# Minibinder design against the Clp protease proteolytic subunit

The target is the ATP-dependent Clp protease proteolytic subunit from Sphingomonadales.

Target sequence: MNRKLFALARDNAGRGSGIRSEASGDSATIYIYDVIDAYWGVSAADVAAELSKITAKNLTVRINTPGGDVFEARAIMTLLVEHPAKITAKIDGVAASAGSVIALAAETVEIADGGFYMIHKGWTFVMGNADDLRTTAGLLDKIDASLIADYVAKTGKDAAEIETLMKAETWFSAEEAVAAGFVDAIMPTTAAKAKANARAFNLAIYDKAPQALTEPEPEPDDSVRERMLARLGLYERTAA

Starting binder sequence: SDDDLYKTVVLVLVNEKGDIKYVEVIVDKPKANKQIAVVLRKYAKEGYDHVGNLDKDGKFVPRIFI

Predicted structure:
């Protein structure tokens, strides 16, 4: 059994800065910077609470999320679509799966240079007899069809092409996401900032995650620390 | 009444060995997510992941990630 599927929420809980909002004049921003989950991360109830505070005519939704629960993501999309503000989504690091779908609630979608957009098929735990397995597979098919419809509506691609991309677990760089039609524009930010935002999360659970987002960081050079301590007169020799 | 303020949730948990644990939790409706999260964190320390719930008829309702 691939328990990695359920580690996404647990391993990523609290790795992002969570949810918050701010407003200035006729503009507001809501940040969705965590796994999408009722228990471990940002929930639809959390988004509803933040949106209830927003009367601005222009809303920016800033997204940095490793994905999460499909039903929470669907509810978040509904909340955003029904909100009276004109919505722009800005992907600050990663919009993986549930995050890539939430972005589509916006009229305009922008992505940071160096950011990533990912689409894939729904996944779950199954147990029971053959009828239970077929019922669960049918539910996943319906969920995937709904996601395909959303991606088709945004990109204009054929449903079969979208399904193929989802089946492959396709990671789009910023330029690729724009070229494929999932994202409207690349926004100015540094690639290092977007990479740092995405690396807040443990994305190694995804088989195809780009190496830049999952490779270990280099170990610190202890000689820098030793030179600092010597400069401050705090260097000490440690007996082994 | 208490029925208006509380609900029962049956959590289905699975560990690395494939052992299934059913955990019945009585939660305050407005605090349900936070109270369930506390329970889930406890069992996560014992190696269990939350894979879904049982509904009122005892039927498995899976969590689905995208």
């Amino acid at each position: 059994m691939n328990r990695k599927l359920f580690a996404l929420a647990r391993d990523n809980a609290g790795r992002g800065s969570g949810i918050r909002s701010e407003a200035s004049g006729d503009s507001a921003t809501i940040y969705i910077y965590d796994v999408i989950d009722a228990y471990w991360g940002v929930s639809a109830a959390d988004v509803a609470a933040e949106l209830s505070k927003i009367t601005a005519k222009n809303l920016t939704v800033r997204i940095n999320t490793p994905g999460g629960d499909v039903f929470e993501a669907r509810a978040i999309m509904t909340l955003l679509v029904e909100h009276p503000a004109k919505i722009t989504a800005k992907i600050d690091g990663v919009a993986a799966s549930a995050g890539s779908v939430i972005a589509l609630a916006a009229e305009t979608v922008e992505i940071a240079d160096g950011g990533f957009y990912m689409i894939h098929k729904g996944w779950t735990f199954v147990m029971g007899n053959a009828d239970d397995l077929r019922t669960t597979a049918g539910l996943l098919d319906k969920i995937d069809a709904s996601l395909i419809a959303d991606y088709v509506a945004k990109t204009g691609k054929d449903a079969a092409e979208i399904e193929t991309l989802m089946k492959a677990e396709t990671w789009f760089s910023a330029e690729e996401a724009v070229a494929a039609g999932f994202v409207d524009a690349i926004m100015p930010t540094t690639a290092a900032k977007a990479k740092a935002n995405a690396r807040a999360f443990n994305l190694a659970i995804y088989d195809k995650a780009p190496q830049a987002l999952t490779e270990p960081e280099p170990e610190p050079d202890d000689s820098v620390r030793e030179r600092m301590l010597a400069r401050l007169g705090l260097y000490e020799r440690t007996a082994a | 009444s208490d029925d208006d303020l509380y609900k029962t949730v049956v959590l289905v948990l699975v560990n690395e060995k494939g052992d299934i644990k059913y955990v019945e939790v009585i939660v305050d409706k407005p605090k349900a997510n936070k109270q369930i999260a506390v329970v889930l964190r406890k069992y996560a320390k014992e190696g269990y992941d939350h894979v879904g719930n049982l509904d009122k008829d005892g039927k498995f309702v899976p969590r689905i990630f995208i």

All structures and effects on binding here are a prediction model's presumably reasonable guesses, not measurements.

## The Tyr39 loop and the target's N-terminal helix

Asp3Ser/Asn33Asp/His50Phe scores above the starting binder and becomes the reference, the best design so far, on which new swaps are made. Binder positions 33, on the helix, and 50, on the third strand, lie against target Tyr39 before and after, and binder Arg63 now joins them. Phenylalanine may be a better nonpolar partner for that ring than histidine, though its effect is not isolated. Binder position 3 has no lasting contact in either form.

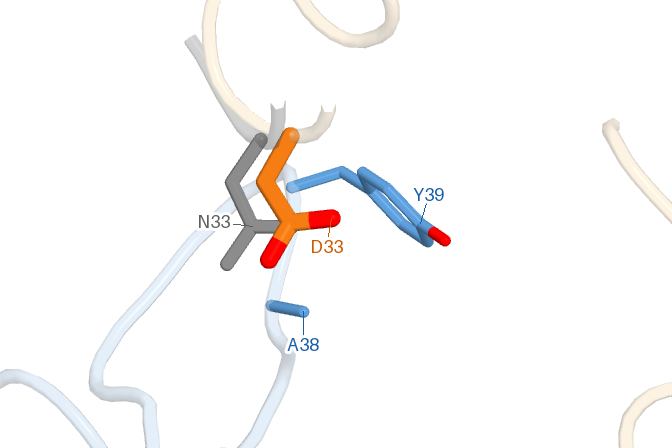
Asn33Asp beside target Ala38 and Tyr39, with the old side chain gray, the new one orange and target residues blue. Only one of the repeated predictions is pictured each time, with dashes for its possible hydrogen bonds; a bond that most other predictions lack is treated as absent in the text.

With Arg41Val/Asp49Tyr/Phe60Leu, predicted affinity decreases sharply. In the reference, binder Arg41 rests on target Trp40, binder Asp49 forms salt bridges with target Arg3 and Arg10, and binder Phe60 covers target Phe125 and Met127. The variant cannot be placed reliably, so its new contacts are unknown.

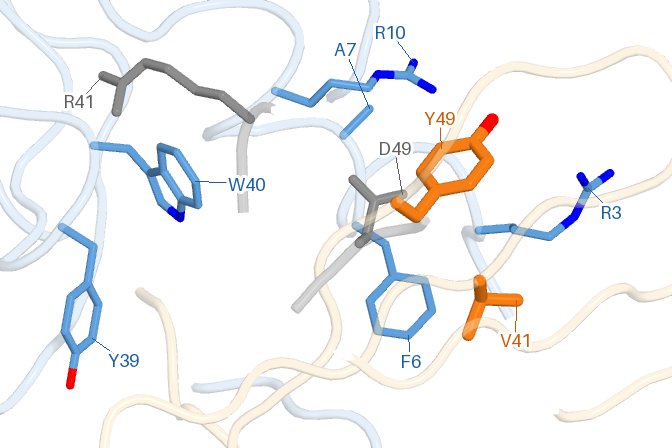
Asp49Tyr and Arg41Val with target Arg3, Phe6, Arg10 and Trp40.

Glu16Gln/Ile26Thr increases predicted affinity and becomes the reference. In a binder loop, Glu16 only grazes target Arg3, whereas glutamine lies against it and hydrogen-bonds to its backbone, plausibly because an amide can donate to a carbonyl. Binder Ile20 also gains contact with target Phe125, while binder Asp49 loses its salt bridge to target Arg3. Binder position 26 makes no consistent contact, but an indirect contribution is possible.

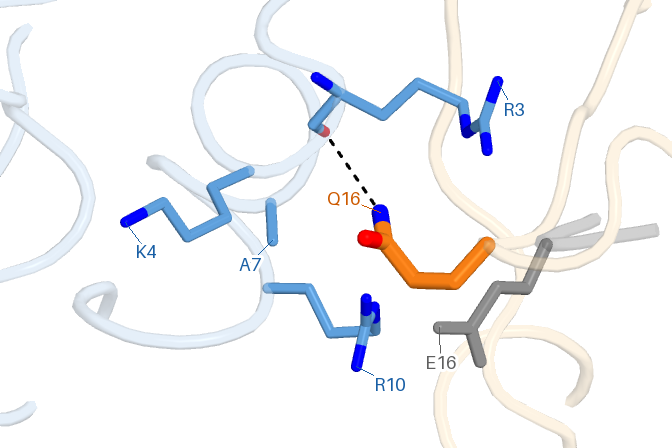
Glu16Gln near target Arg3, Lys4, Ala7 and Arg10.

## The binder's C-terminal loop and helix

Phe50Lys/Val51Leu/Ile64Val scores far below the reference. In the binder's C-terminal loop, Ile64 sits among target Val70, Phe71, Thr124, Leu139, Leu140 and Ile143. The shorter valine keeps the backbone hydrogen bond to target Val70 but loses target Thr124 and Leu139, suggesting an underfilled pocket. Binder Lys50 hydrogen-bonds to target Tyr39, and binder Leu51 keeps valine's partners. The whole binder also shifts, so the cause may be shared.

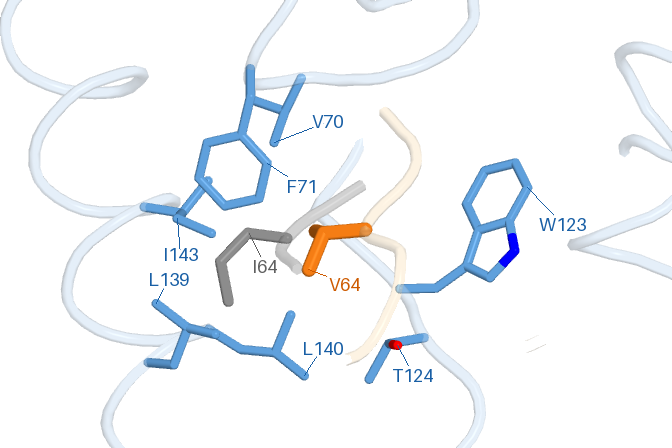
Ile64Val among target Val70, Phe71, Thr124, Leu139, Leu140 and Ile143.

Gln16Glu/Ile20Val/Arg63Lys scores about level with the reference and is not kept. Lysine at binder position 63 preserves arginine's salt bridges to target Asp37 and Asp69 but not its contact with target Tyr39, so the charge may be what matters most. Binder Val20 only brushes target Phe125. Binder Glu16 lets go of target Arg3, which suggests that glutamine's hydrogen bond is not essential.

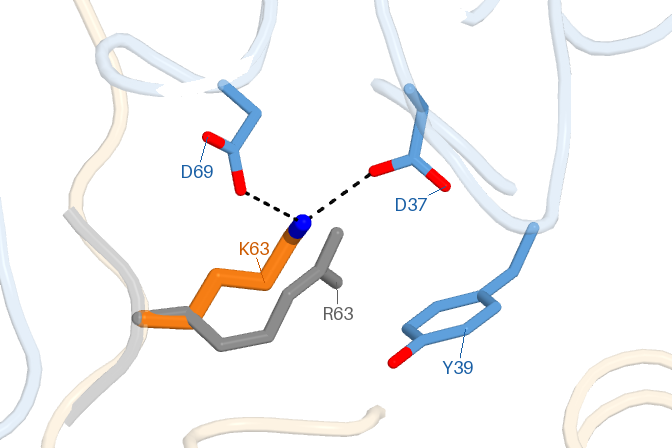
Arg63Lys with target Asp37, Tyr39 and Asp69.

Predicted affinity decreases with Gln16Asp/Asp33Phe/Leu40Phe. The short binder Asp16 hardly reaches target Arg3 and lacks the hydrogen bond. On the binder helix, Phe33 adds contact with target Ala38, while Phe40 keeps target Trp40 but loses target Tyr39. The binder's C-terminal loop also loses some packing with target Trp123 and Thr124, so no single swap stands out.

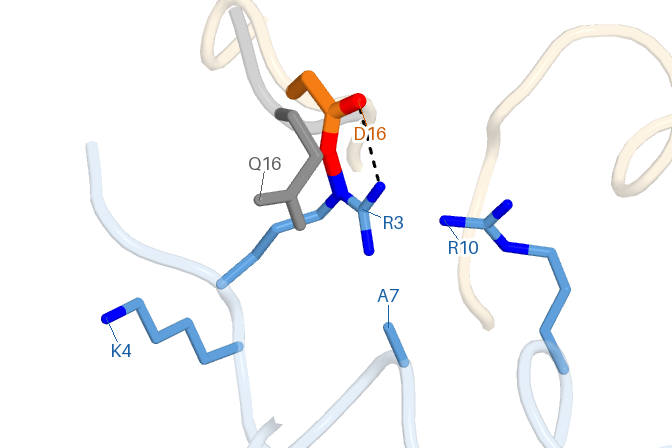
Gln16Asp near target Arg3, Lys4, Ala7 and Arg10.

Ile36Leu/Leu54Met/Arg63Asp brings a large decrease in predicted affinity. Binder position 36 still meets target Tyr39, and binder position 54 still skims target Met127. Binder Asp63, however, gives up the salt bridges and puts a negative charge near target Asp69. Its backbone hydrogen bond to target Thr124 survives, making charge reversal the likeliest cause.

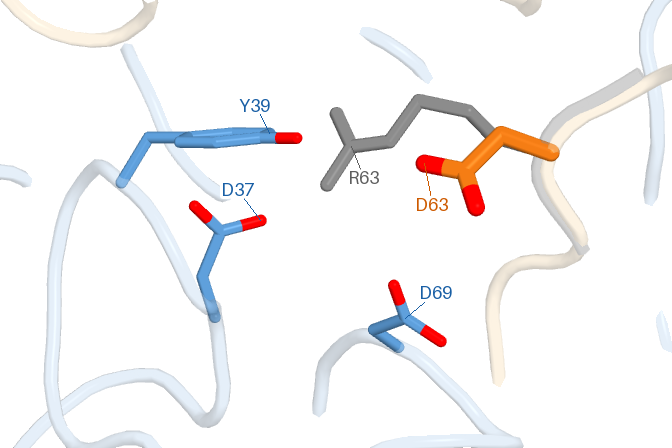
Arg63Asp with target Asp37, Tyr39 and Asp69.

## The surfaces around target Phe6, Trp40 and Phe125

Asp49Tyr/Val51Ile, both on the binder's third strand, scores below the reference. Tyrosine keeps aspartate's neighbours but trades the salt bridge with target Arg10 for a hydrogen bond, probably a poorer match for that charge. Isoleucine touches target Phe6 and Phe125 as valine does, although binder Val12 and Val14 lose contact with target Met127 and Phe125, respectively.

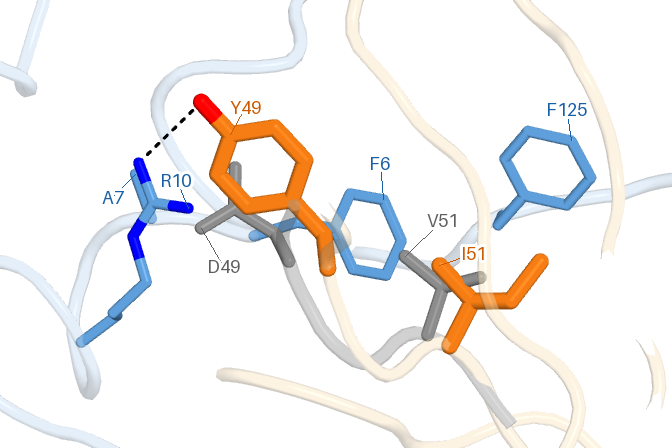
Asp49Tyr and Val51Ile with target Phe6, Ala7, Arg10 and Phe125.

For Tyr22Arg/Ile36Lys/Leu54Arg, predicted affinity decreases. Binder positions 22 and 54 have at most a faint contact with target Met127, before or after. Binder Lys36 still lies on target Tyr39, but a flexible, charged chain may suit the ring less than isoleucine does. Nearby, binder Leu40 parts from target Trp40.

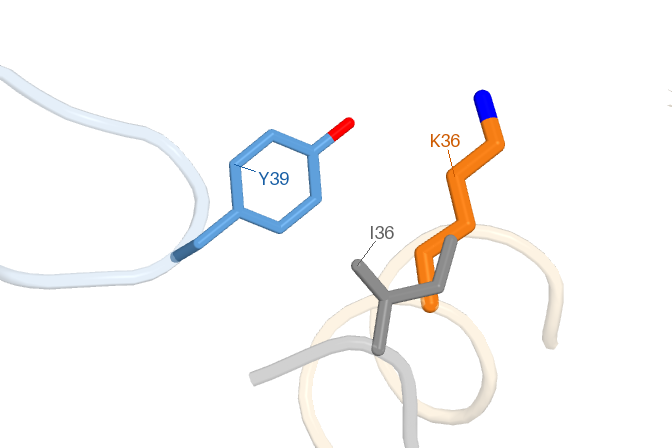
Ile36Lys beside target Tyr39.

The Leu40Asp/Lys59Asn design scores far below the reference. Binder Leu40 spans target Tyr39 and Trp40. Aspartate loses the tyrosine, although it gains a salt bridge to target Arg10 and a hydrogen bond to target Trp40. These bonds may not repay the cost of partly burying a charge beside aromatic rings. Binder Asn59 also loses lysine's salt bridge to target Asp132, so either swap could be responsible.

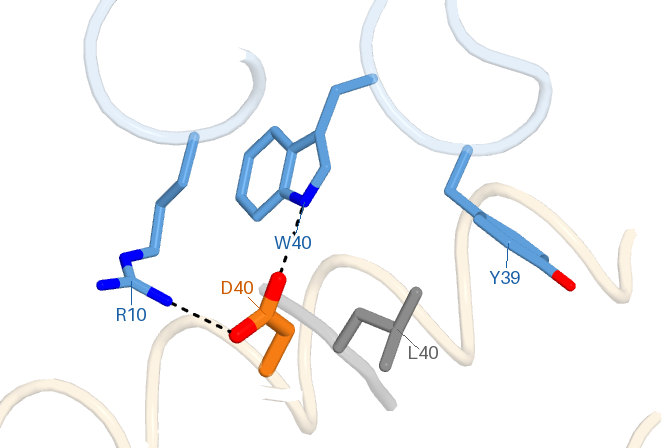
Leu40Asp with target Arg10, Tyr39 and Trp40.

Leu40Tyr/Phe60Leu/Phe65Tyr leaves predicted affinity about unchanged, and the reference stands. Binder Tyr40 keeps target Tyr39 and Trp40, and binder Leu60 keeps target Phe125 and Met127. Binder Tyr65 adds a hydrogen bond to target Asp37 and contacts with target Phe6, Leu8 and Asp69. Losses elsewhere, at target Arg3, Arg10 and Met127, may offset these gains.

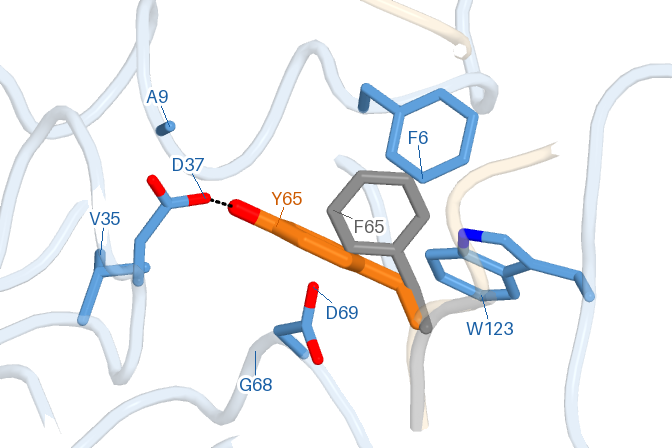
Phe65Tyr among target Phe6, Asp37, Gly68, Asp69 and Trp123.

Ile20Val/Val51Met/Phe60Ile scores above the reference and replaces it. Binder Met51 contacts target Phe6 and Phe125 as valine does, and its longer, flexible chain may fit these rings more closely. Binder Val20 stays on target Phe125, while binder Ile60 retains only target Met127. Elsewhere, binder Val14 reaches target Phe6, and binder Arg41 hydrogen-bonds to the backbone of target Tyr39. The contacts do not settle which swap helps.

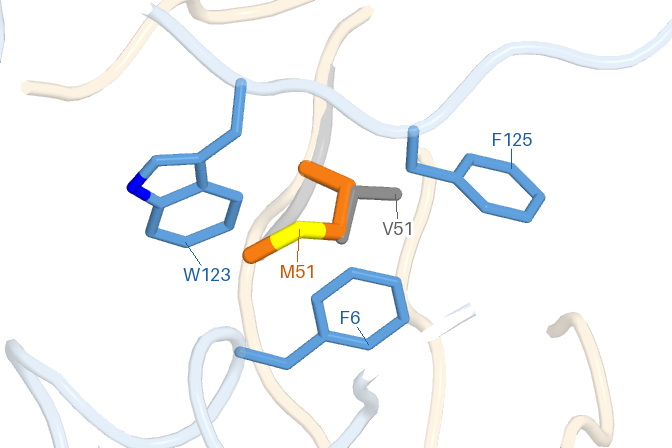
Val51Met with target Phe6, Trp123 and Phe125.

## The groove along target Gly68 and Trp123, and its flanks

Predicted affinity decreases steeply with Lys59Arg/Phe65Trp/Ile66Glu. Binder Arg59 keeps the salt bridge to target Asp132, and binder Trp65 keeps its contacts with target Gly68 and Trp123 while adding target Ala9. Binder Glu66 occupies isoleucine's place among target Val70, Ser97, Ala98 and Leu147. This brings a carboxylate into a largely nonpolar pocket and close to target Asp144, a probable cause, though the bulkier tryptophan may contribute.

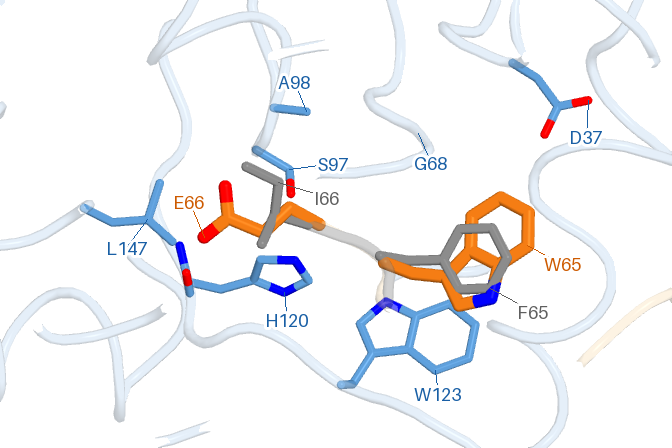
Ile66Glu and Phe65Trp with target Gly68, Ser97, Ala98, Trp123 and Leu147.

Arg41Ala/Gly47Asn/Met51Ser scores far below the reference. The swaps cut back binder Arg41, which engages target Tyr39 and Trp40, and binder Met51, which meets target Phe6 and Phe125. Binder Gly47 is only marginally in touch with target Arg10. The model finds no dependable placement for the variant, so lost packing is only an inference. Both designs that replace binder Arg41 share this uncertainty, although neither changes it alone.

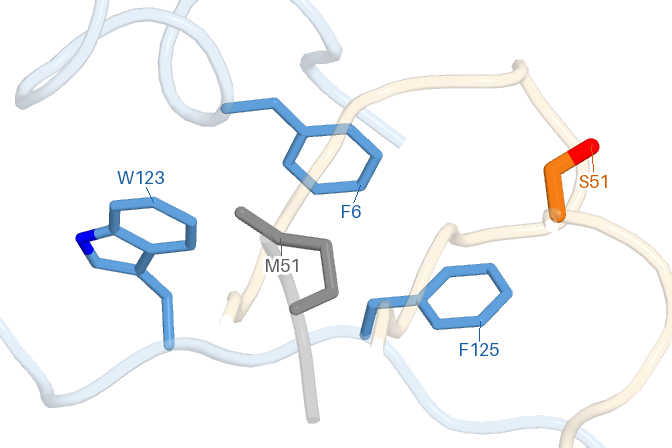
Met51Ser, overlaid on the reference's pose, with target Phe6, Trp123 and Phe125.

With Asp33Glu/Arg63Pro, predicted affinity decreases greatly. Binder Pro63 keeps the backbone hydrogen bond to target Thr124 but cannot pair with target Asp37 and Asp69, again pointing to a need for positive charge. Binder Glu33 stays on target Tyr39 but approaches target Glu72, which may add repulsion.

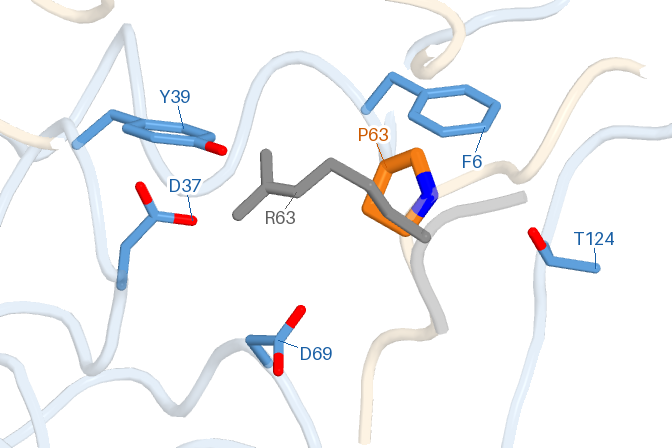
Arg63Pro with target Asp37, Tyr39, Asp69 and Thr124.

Asp49Ala/Ile64Met/Phe65Leu scores far below the reference. Binder Ala49 loses the salt bridge to target Arg10. In the C-terminal loop, binder Met64 no longer nestles against target Val70, and binder Leu65 exchanges contact with target Gly68 for target Asp69. Both keep their backbone hydrogen bonds, so side-chain shape and the missing salt bridge are plausible causes.

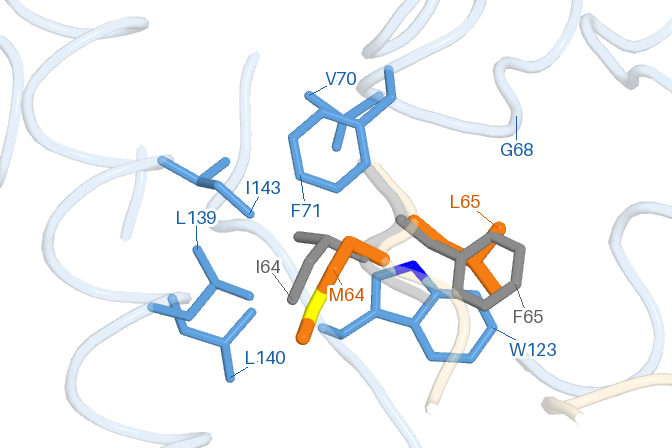
Ile64Met and Phe65Leu with target Gly68, Val70, Phe71, Trp123 and Ile143.

## The whole interface

The best design is the one produced by Ile20Val/Val51Met/Phe60Ile, which also carries Asp3Ser/Asn33Asp/His50Phe and Glu16Gln/Ile26Thr. It scores far above the starting binder, and its interface is predicted with confidence.

Final binder sequence: SDSDLYKTVVLVLVNQKGDVKYVEVTVDKPKADKQIAVVLRKYAKEGYDFMGNLDKDGKIVPRIFI

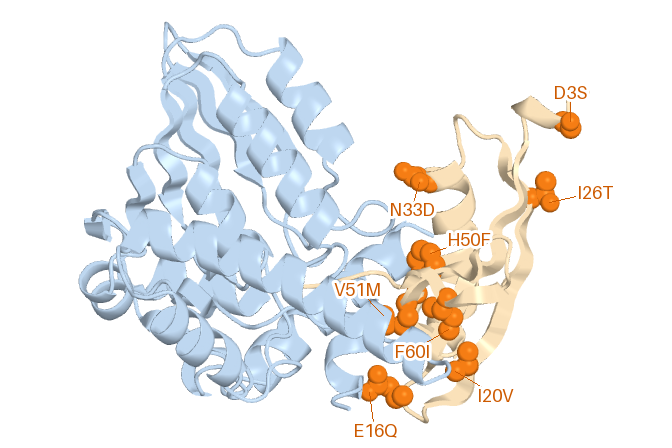
The final complex, with the target pale blue, the binder pale orange and side chains that differ from the start as orange spheres.

Because swaps always come in groups, preferences at single positions are inferences. The predictions favor a binder whose C-terminal loop pairs its backbone with target Gly68, Val70 and Trp123. That loop does best with arginine or lysine at 63 facing target Asp37 and Asp69, isoleucine at 64 and 66 filling nonpolar pockets, and phenylalanine or perhaps tyrosine at 65.

Around this anchor, the predictions favor covering target Tyr39 and Trp40 with binder Ile36, Arg41, Phe50 and leucine or tyrosine at 40. Target Phe6, Phe125 and Met127 suit nonpolar side chains at binder positions 14, 20, 51 and 60, with methionine at 51 in the best design. Binder Asp49 and Lys59 supply matching charges for target Arg10 and Asp132, while binder Gln16 appears useful but dispensable.

The changes to avoid, by these predictions, are acidic residues at binder positions 40, 63 and 66, loss of the charges at 41, 49 and 63, a small polar residue at 51, and a shorter or unbranched side chain at 64.